# Substitutions in a nanobody against an EthD domain protein

The nanobody covered a patch of an EthD domain-containing protein from a Gammaproteobacteria bacterium. This surface combined short helical stretches with loops, where hydrophobic side chains lay among charged residues and exposed backbone.

Target sequence: MAKYLFLAFTNPRSAAQEDEFNQWYTQNHVVDVLNVPGFVSARRFRLAPAQFPLADQAHTLRYLALYEMETDDPAATLREVVARVGTADMQYINAFDMDTLQASLFEEIMPLVQAREVQRPPRT

Starting nanobody: EVQLVESGGGVVQPGGSLRLSCVASRIPYGLAMMAWYRQTPGNQRDWLATILNGPYKDYADSVKGRFTVSRDNAKNTVYLQMNSLRPEDTALYYCRDRLTGYWGQGTLVTVSS

Structure prediction before any mutation:
Amino acid sequence: MAKYLFLAFTNPRSAAQEDEFNQWYTQNHVVDVLNVPGFVSARRFRLAPAQFPLADQAHTLRYLALYEMETDDPAATLREVVARVGTADMQYINAFDMDTLQASLFEEIMPLVQAREVQRPPRT
Amino acid sequence: EVQLVESGGGVVQPGGSLRLSCVASRIPYGLAMMAWYRQTPGNQRDWLATILNGPYKDYADSVKGRFTVSRDNAKNTVYLQMNSLRPEDTALYYCRDRLTGYWGQGTLVTVSS
């Protein structure tokens, strides 16, 4: 099976709802996504204060859910997510800002490499 | 190709009601993530409401309690019931399929005496 990362970039609806958003996401939503066949792991991240200094970057999405996905048919796997969105199998709360959600699927093109496993290339 | 057609706009007095319809065709994911927006001249399109599969609905604070989004899957149609209309609700109203990014052409709502 081919390996993918499914990345969901999200915000809470408001600052007042941010704790509710994070609790629901970690305790409930991650589990609902992992219950879709093909999803194998999940981690969550918050946008860090330190950022790579590129001009004109808008950092408007403050949270990332990172899922590993393994499937022979990624389009079918994602269609199953869509079919569950909003149903009993994947319920949402109003603390989640659905309007600004962005999601991307990335295909693995290099296997995991640990820093200690590689020699530094010669300079020049 | 996805097609979304809004209808039901018109002229209404303050305090009145209108029901907008959005009929979808050739929509590959069904009505799984549909939203309503509105736009006044010189401004961005403002999000108003979202409806997902199942019972989930969400509303912008400016319309919560006055507007209700709903759908009829058999007719492939999403509705926006607008009650207690105010002059500031005057706008061009759009539906959008969030999964394909397609917009309808819009239906004009004018609230004036």
């Amino acid at each position: 099976m081919a390996k993918y990362l499914f990345l969901a970039f999200t915000n809470p609806r408001s600052a007042a709802q941010e704790d509710e958003f994070n609790q629901w996401y970690t305790q409930n939503h991650v589990v609902d996504v992992l219950n879709v066949p093909g999803f194998v792991s999940a981690r969550r991240f918050r946008l860090a204060p330190a950022q790579f200094p590129l001009a004109d970057q808008a950092h408007t999405l403050r949270y990332l859910a990172l899922y590993e996905m393994e499937t022979d048919d990624p389009a079918a796997t994602l269609r199953e997510v869509v079919a569950r969105v909003g149903t009993a199998d994947m319920q949402y709360i109003n603390a989640f800002d659905m309007d600004t959600l962005q999601a991307s699927l990335f295909e693995e093109i290099m296997p995991l490499v640990q820093a200690r496993e590689v020699q530094r290339p010669p300079r020049t | 190709e996805v097609q979304l057609v809004e209808s039901g706009g018109g002229v209404v007095q303050p305090g009145g009601s209108l029901r907008l319809s959005c009929v979808a065709s050739r929509i590959p994911y069904g009505l799984a993530m549909m939203a309503w927006y509105r736009q006044t001249p010189g401004n961005q399109r403002d999000w108003l409401a979202t409806i997902l599969n199942g019972p989930y609905k969400d509303y912008a604070d400016s319309v919560k309690g006055r507007f209700t989004v709903s759908r009829d899957n058999a007719k492939n149609t999403v509705y926006l019931q607008m009650n207690s209309l105010r002059p500031e609700d005057t706008a061009l109203y759009y539906c959008r399929d969030r999964l394909t990014g397609y917009w309808g052409q819009g239906t004009l709502v004018t609230v004036s005496s």

All structures and effects on binding described here came from computational prediction, and none was measured. Numbering runs sequentially along each chain, without an antibody scheme.

At the start, the binder's CDR1 reached target Arg79, Val82 and Met98. CDR2 spread across the target from Val82 to Met98 and also met Arg13, while CDR3 and the framework converged on target Asp99. Each step was made on, and compared with, the baseline, meaning the best design up to that point.

## Step 1: Lys57Arg

Binder Lys57, in CDR2, only grazed target Asn94. With arginine there, predicted affinity was essentially unchanged, and the baseline stayed. Arginine was just as peripheral, so the swap probably preserved the charge without adding anything useful.

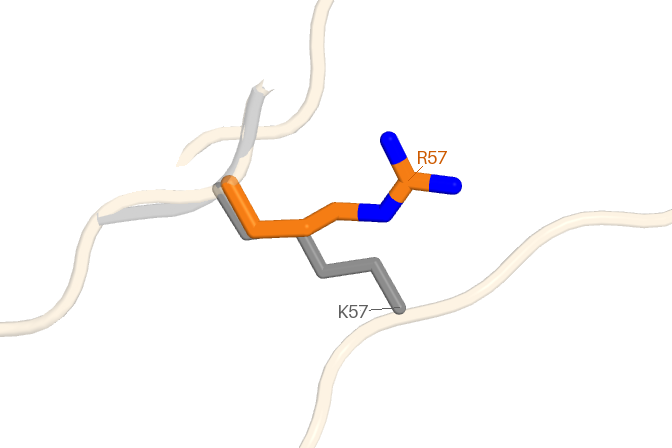
Lys57Arg, with the old side chain gray and the new one orange; target residues, blue in the close-ups, are too distant to be drawn here. In every panel, a dashed line is a polar contact in that particular model; a bond that most other predictions lack is treated as absent in the text.

## Step 2: Asp58Gln

Binder Asp58, in CDR2, formed a salt bridge with target Arg13. Glutamine brought a predicted gain and entered the baseline.

Gln58 still rested against Arg13 and hydrogen-bonded to the backbone of target Phe96 and Met98. Elsewhere, binder Tyr37 settled against target Asp99, and binder Asn53 added backbone bonds at target Ala83 and Val85. A longer, neutral amide that can both donate and accept hydrogen bonds apparently suited this loop better than a carboxylate, particularly near the target's acidic Asp97 and Asp99.

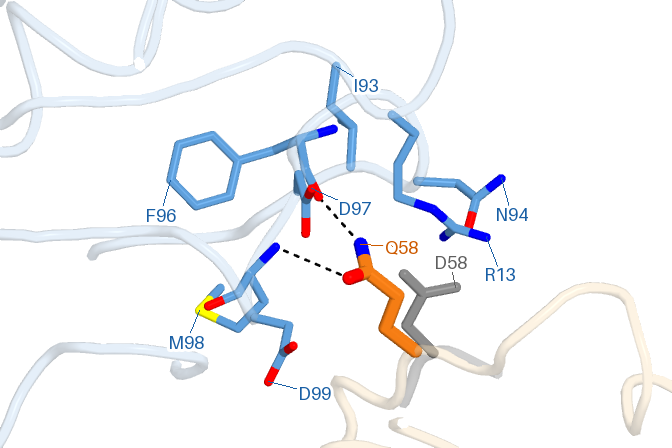
Asp58Gln with target Arg13, Asn94, Phe96, Met98 and neighbors.

## Step 3: Gly54Asn

Binder Gly54, in CDR2, lightly brushed target Gly86. Predicted affinity fell with asparagine, which was dropped.

Asn54 lay against target Thr87, binder Tyr56 bonded to the backbone of target Asn94, and binder Gln58 touched target Met98. These added contacts did not explain the loss. The loop may have needed a backbone shape that glycine adopts most easily.

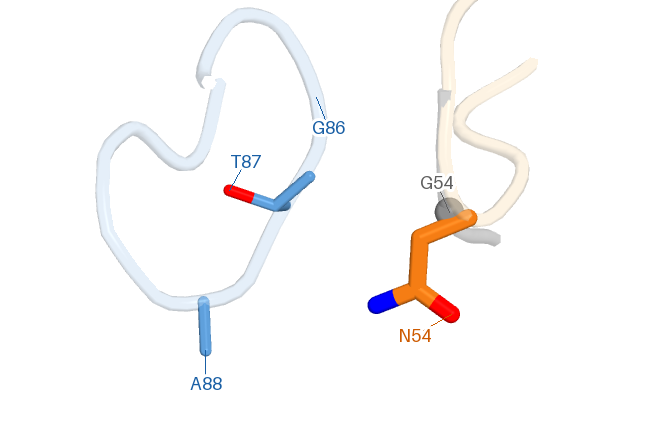
Gly54Asn with target Gly86, Thr87 and Ala88.

## Step 4: Gly54Leu

Leucine next replaced the same glycine beside target Gly86. The result was a large predicted loss, and glycine stayed.

Leu54 merely skimmed target Gly86 and Thr87, although binder Tyr56 gained contact with Gly86. Leucine presumably restricted the loop without finding a hydrophobic pocket in return.

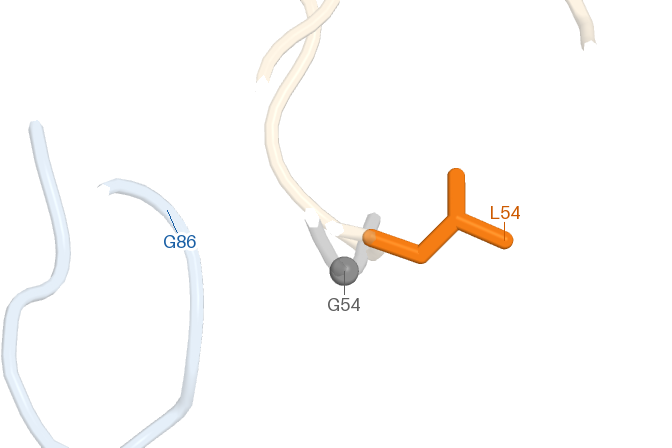
Gly54Leu with target Gly86.

## Step 5: Thr50Phe and Tyr56Phe

In CDR2, binder Thr50 touched target Met98, while binder Tyr56 lay against target Tyr92 and Ile93 and hydrogen-bonded to the Ile93 backbone. Together the substitutions raised predicted affinity, and both were carried forward.

Phe50 reached target Met98 and Asp99. Phe56 gave up the hydrogen bond but extended its contact to target Asn94, and binder Gln58 gained a bond to the Asn94 backbone and contact with Met98. Better seating along this loop was a plausible cause, but this step alone could not assign credit.

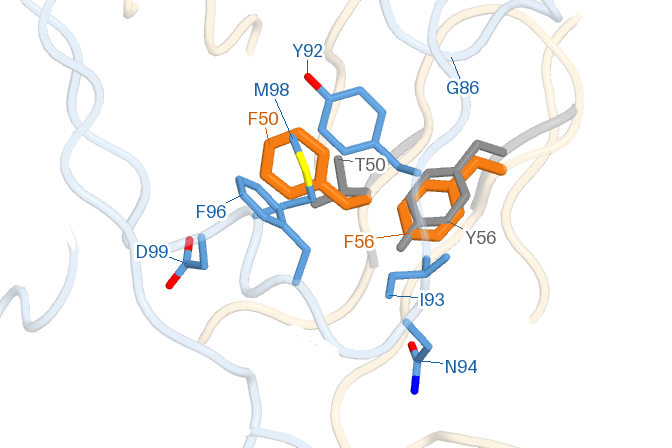
Thr50Phe and Tyr56Phe with target Tyr92, Ile93, Asn94, Met98, Asp99 and neighbors.

## Step 6: Tyr29Trp

Binder Tyr29, in CDR1, leaned on Arg79 and Val82 of a target helix. Tryptophan caused a steep fall in predicted affinity and was not kept. The complex could no longer be modelled reliably, so the new contacts were unknown. The larger ring may have fitted the helix poorly.

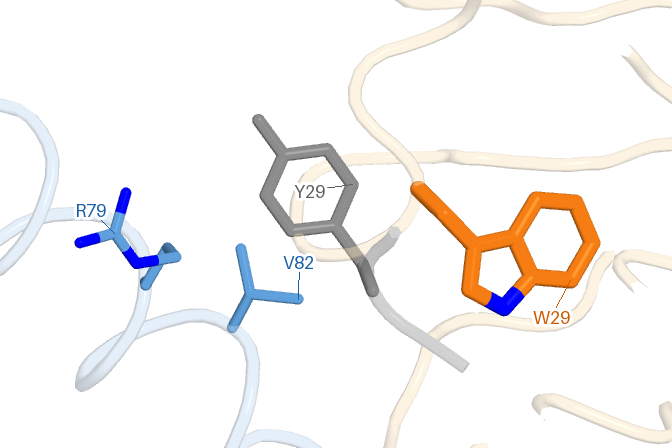
Tyr29Trp with target Arg79 and Val82.

## Step 7: Arg98Glu

Binder Arg98, in CDR3, hydrogen-bonded to the backbone of target Asp99 and Leu101. Reversing its charge gave a large predicted loss, leaving the baseline as it was. No dependable binding arrangement emerged. Glutamate cannot donate hydrogen bonds to backbone carbonyls, and target Asp99 would probably repel it.

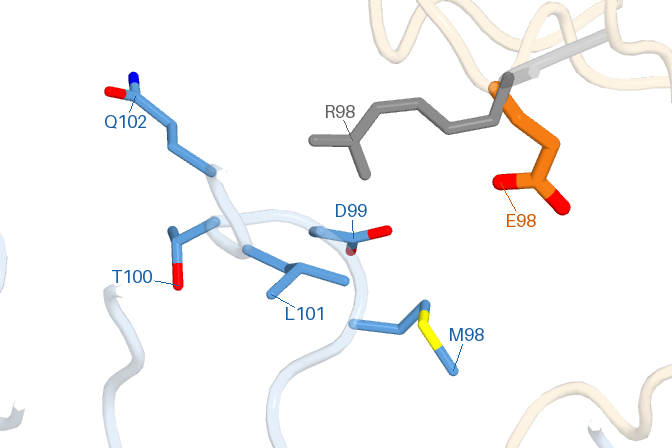
Arg98Glu with target Met98 through Gln102.

## Step 8: Tyr59Asn and Arg98Asn

Binder Tyr59, in CDR2, bonded to target Arg13 through its backbone, while binder Arg98 held the target backbone at Asp99 and Leu101. Predicted affinity declined with asparagine at both positions, and neither was retained.

Asn59 kept the backbone bond, but Asn98 found no consistent partner, and binder Trp47 lost contact with target Arg13. Losing arginine's reach was a likely contributor, though the two effects were not separated.

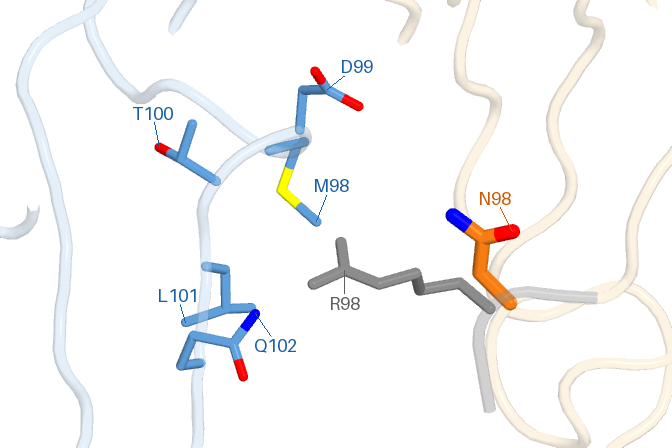
Arg98Asn with target Met98 through Gln102.

## Step 9: Arg98Leu

Leucine alone then replaced binder Arg98, the partner of the target's Asp99 and Leu101 backbone. Predicted affinity dropped sharply, so arginine remained.

Leu98 made no lasting contact with the target. Binder Gln58 lost contact with target Met98, while binder Gly54 gained a backbone bond to target Gly86. Like glutamate and asparagine, leucine lacked the length and positive charge that this site seemed to need.

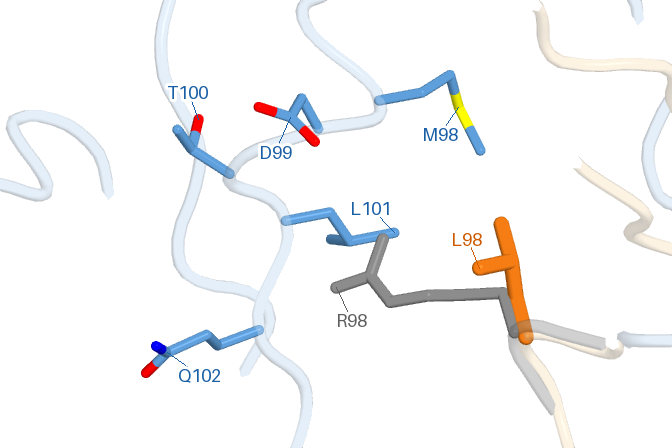
Arg98Leu with target Met98 through Gln102.

## Step 10: Gly54Lys

Lysine took the place of binder Gly54, at the edge of target Gly86. A predicted loss followed, and the baseline held.

Lys54 made only glancing contact with target Gly86 and Thr87. Binder Asn53 picked up Thr87, but binder Phe56 lost target Asn94. Polar, hydrophobic and charged replacements had all fared worse, suggesting that glycine's smallness or flexibility mattered.

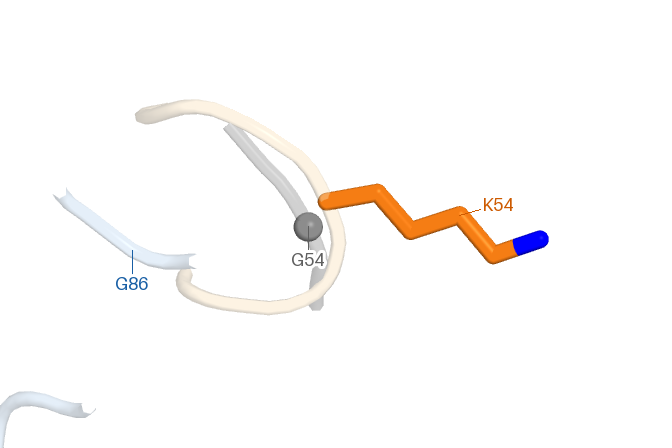
Gly54Lys with target Gly86.

## Step 11: Phe50Thr

Binder Phe50, which touched target Met98 and Asp99, was returned to threonine. This produced a predicted gain and became the baseline.

Thr50 retained contact with Met98, although binder Gln58 lost its side-chain contact there. Binder Arg98 now lay against target Asp99 and formed a salt bridge with it, so the ring had probably obstructed that pairing. The design now differed from that of step 2 only by Tyr56Phe, which identified it as the helpful substitution in step 5.

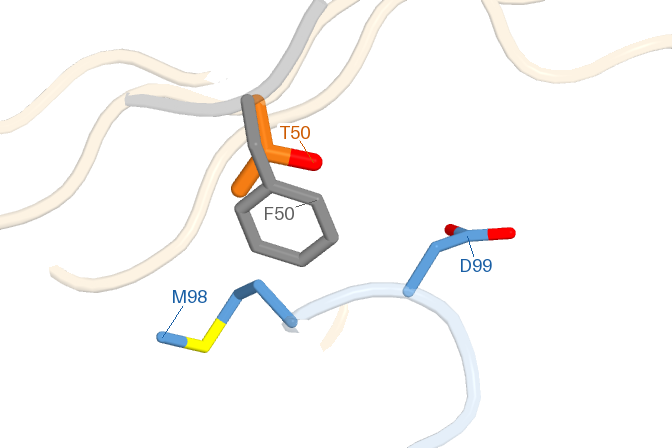
Phe50Thr with target Met98 and Asp99.

## Step 12: Gln58Asn

Binder Gln58 touched target Arg13 and hydrogen-bonded to Asn94 and to the backbone of Asn94, Phe96 and Met98. Shortening it to asparagine brought a large predicted loss, and glutamine was kept.

Asn58 preserved only the bond to Asn94's side chain, and binder Phe56 lost contact with that residue. The same amide, one methylene shorter, apparently could not reach the target backbone.

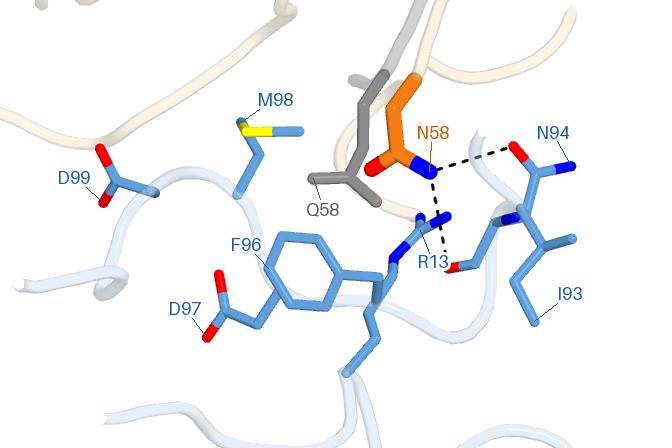
Gln58Asn with target Arg13, Asn94, Phe96, Met98 and neighbors.

## Step 13: Tyr29Phe and Gln58Glu

Binder Tyr29 rested on target Arg79 and Val82, and binder Gln58 bridged target Arg13 and the Asn94 to Met98 stretch. With both substituted, predicted affinity fell steeply, and the pair was discarded.

The model could not place this variant with confidence. Phenylalanine removed a hydroxyl, while glutamate replaced a hydrogen-bond donor with negative charge near an acidic loop. Either could have been responsible.

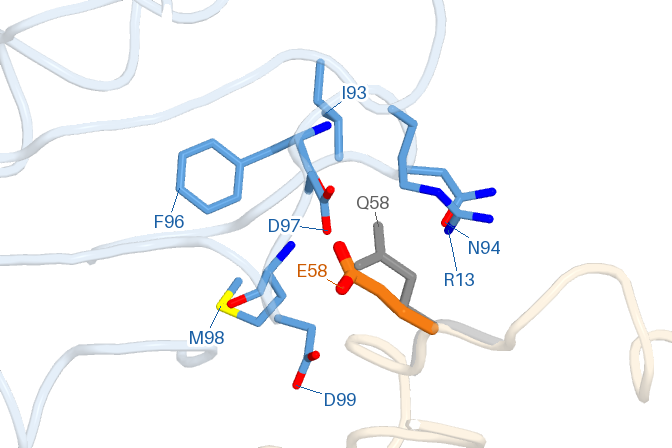
Gln58Glu, laid onto the earlier design's pose, with target Arg13, Asn94, Phe96, Met98 and neighbors.

## Step 14: Tyr29Lys

Lysine replaced binder Tyr29, whose ring spanned target Arg79 and Val82. Predicted affinity decreased, and tyrosine stayed. Lys29 still touched Arg79 but no longer Val82. A slender chain probably covered the helix less well, and it also set a positive charge beside another.

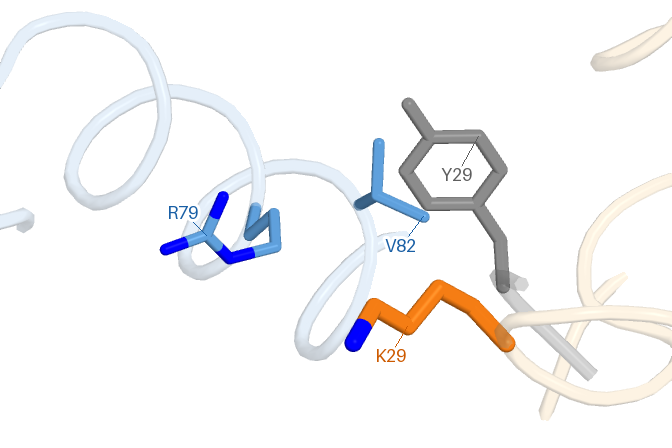
Tyr29Lys with target Arg79 and Val82.

## Step 15: Tyr29Phe and Phe56Glu

Binder Tyr29 contacted target Arg79 and Val82, while binder Phe56 covered target Tyr92, Ile93 and Asn94. The combination gave a large predicted loss and was set aside.

Phe29 had no stable contact, and Glu56 shifted to target Gly86. Binder Thr50 lost target Met98, and binder Gln58 traded contact with target Arg13 for Met98. Both substituted positions had left their patches, so neither could be blamed alone.

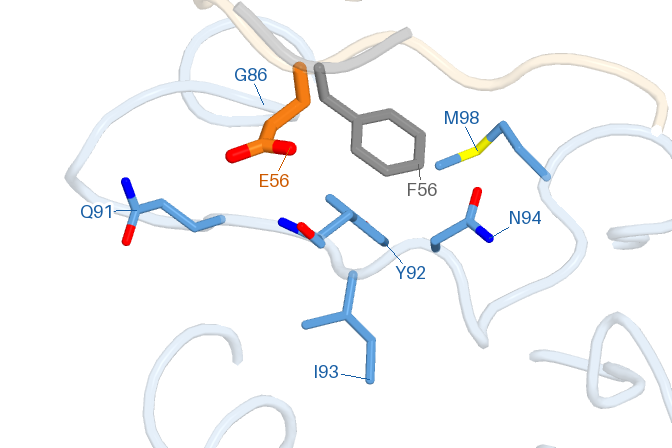
Phe56Glu with target Gly86, Tyr92, Ile93, Asn94 and neighbors.

## Step 16: Phe56Ala

Alanine replaced binder Phe56, removing the ring that lay along target Tyr92, Ile93 and Asn94. Predicted affinity fell heavily, and the baseline was unchanged.

Ala56 only brushed target Met98. Binder Met33 lost Met98, and binder Tyr37 and Arg98 lost their packing against target Asp99, despite new contacts for binder Asn53 and Gln58. The ring probably helped to seat the wider interface.

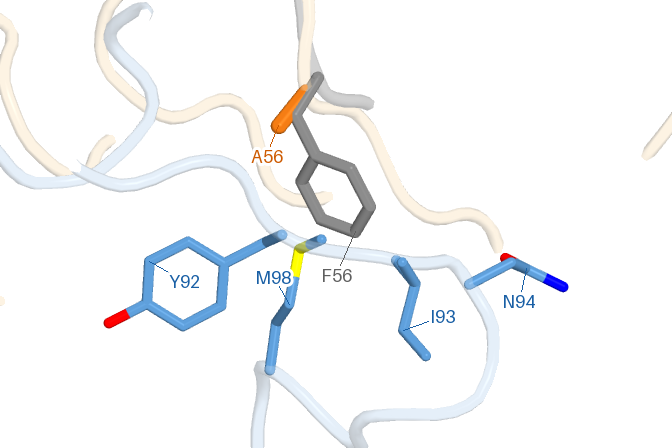
Phe56Ala with target Tyr92, Ile93, Asn94 and Met98.

## The resulting design

The best design came from step 11 and carried Tyr56Phe and Asp58Gln. It showed a large predicted gain over the start, with a confidently modelled interface.

Final nanobody: EVQLVESGGGVVQPGGSLRLSCVASRIPYGLAMMAWYRQTPGNQRDWLATILNGPFKQYADSVKGRFTVSRDNAKNTVYLQMNSLRPEDTALYYCRDRLTGYWGQGTLVTVSS

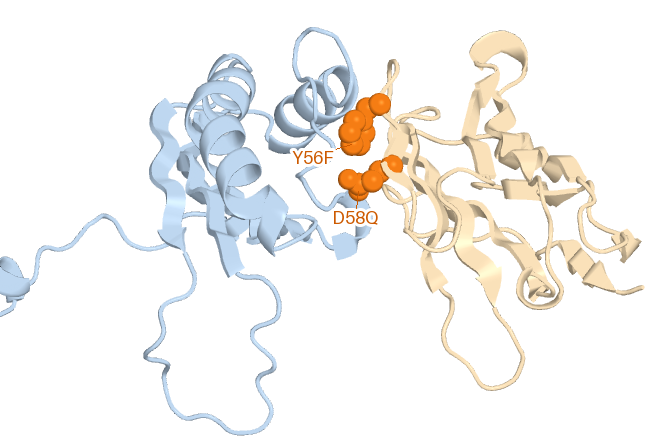
The whole final complex, with the target pale blue, the binder pale orange and the side chains that differ from the start as orange spheres.

## What the predictions favored

The predictions favored an aromatic ring at binder position 56, preferably phenylalanine, against target Tyr92, Ile93 and Asn94. At position 58 they favored glutamine, a neutral amide long enough to bond with the target backbone from Asn94 to Met98. Binder Arg98 supplied reach and positive charge at target Asp99 and Leu101, and the small Thr50 appeared to leave it room. Tyr29 was the best option tried against target Arg79 and Val82, as was Gly54 beside target Gly86.

Binder Met33, Tyr37, Trp47, Leu52, Asn53 and Leu99 also lined the modelled interface but were never varied. The predictions argued against a bulky ring at binder position 50, a side chain at 54, loss of the ring at 56, a short or acidic residue at 58, and replacing Tyr29 or Arg98.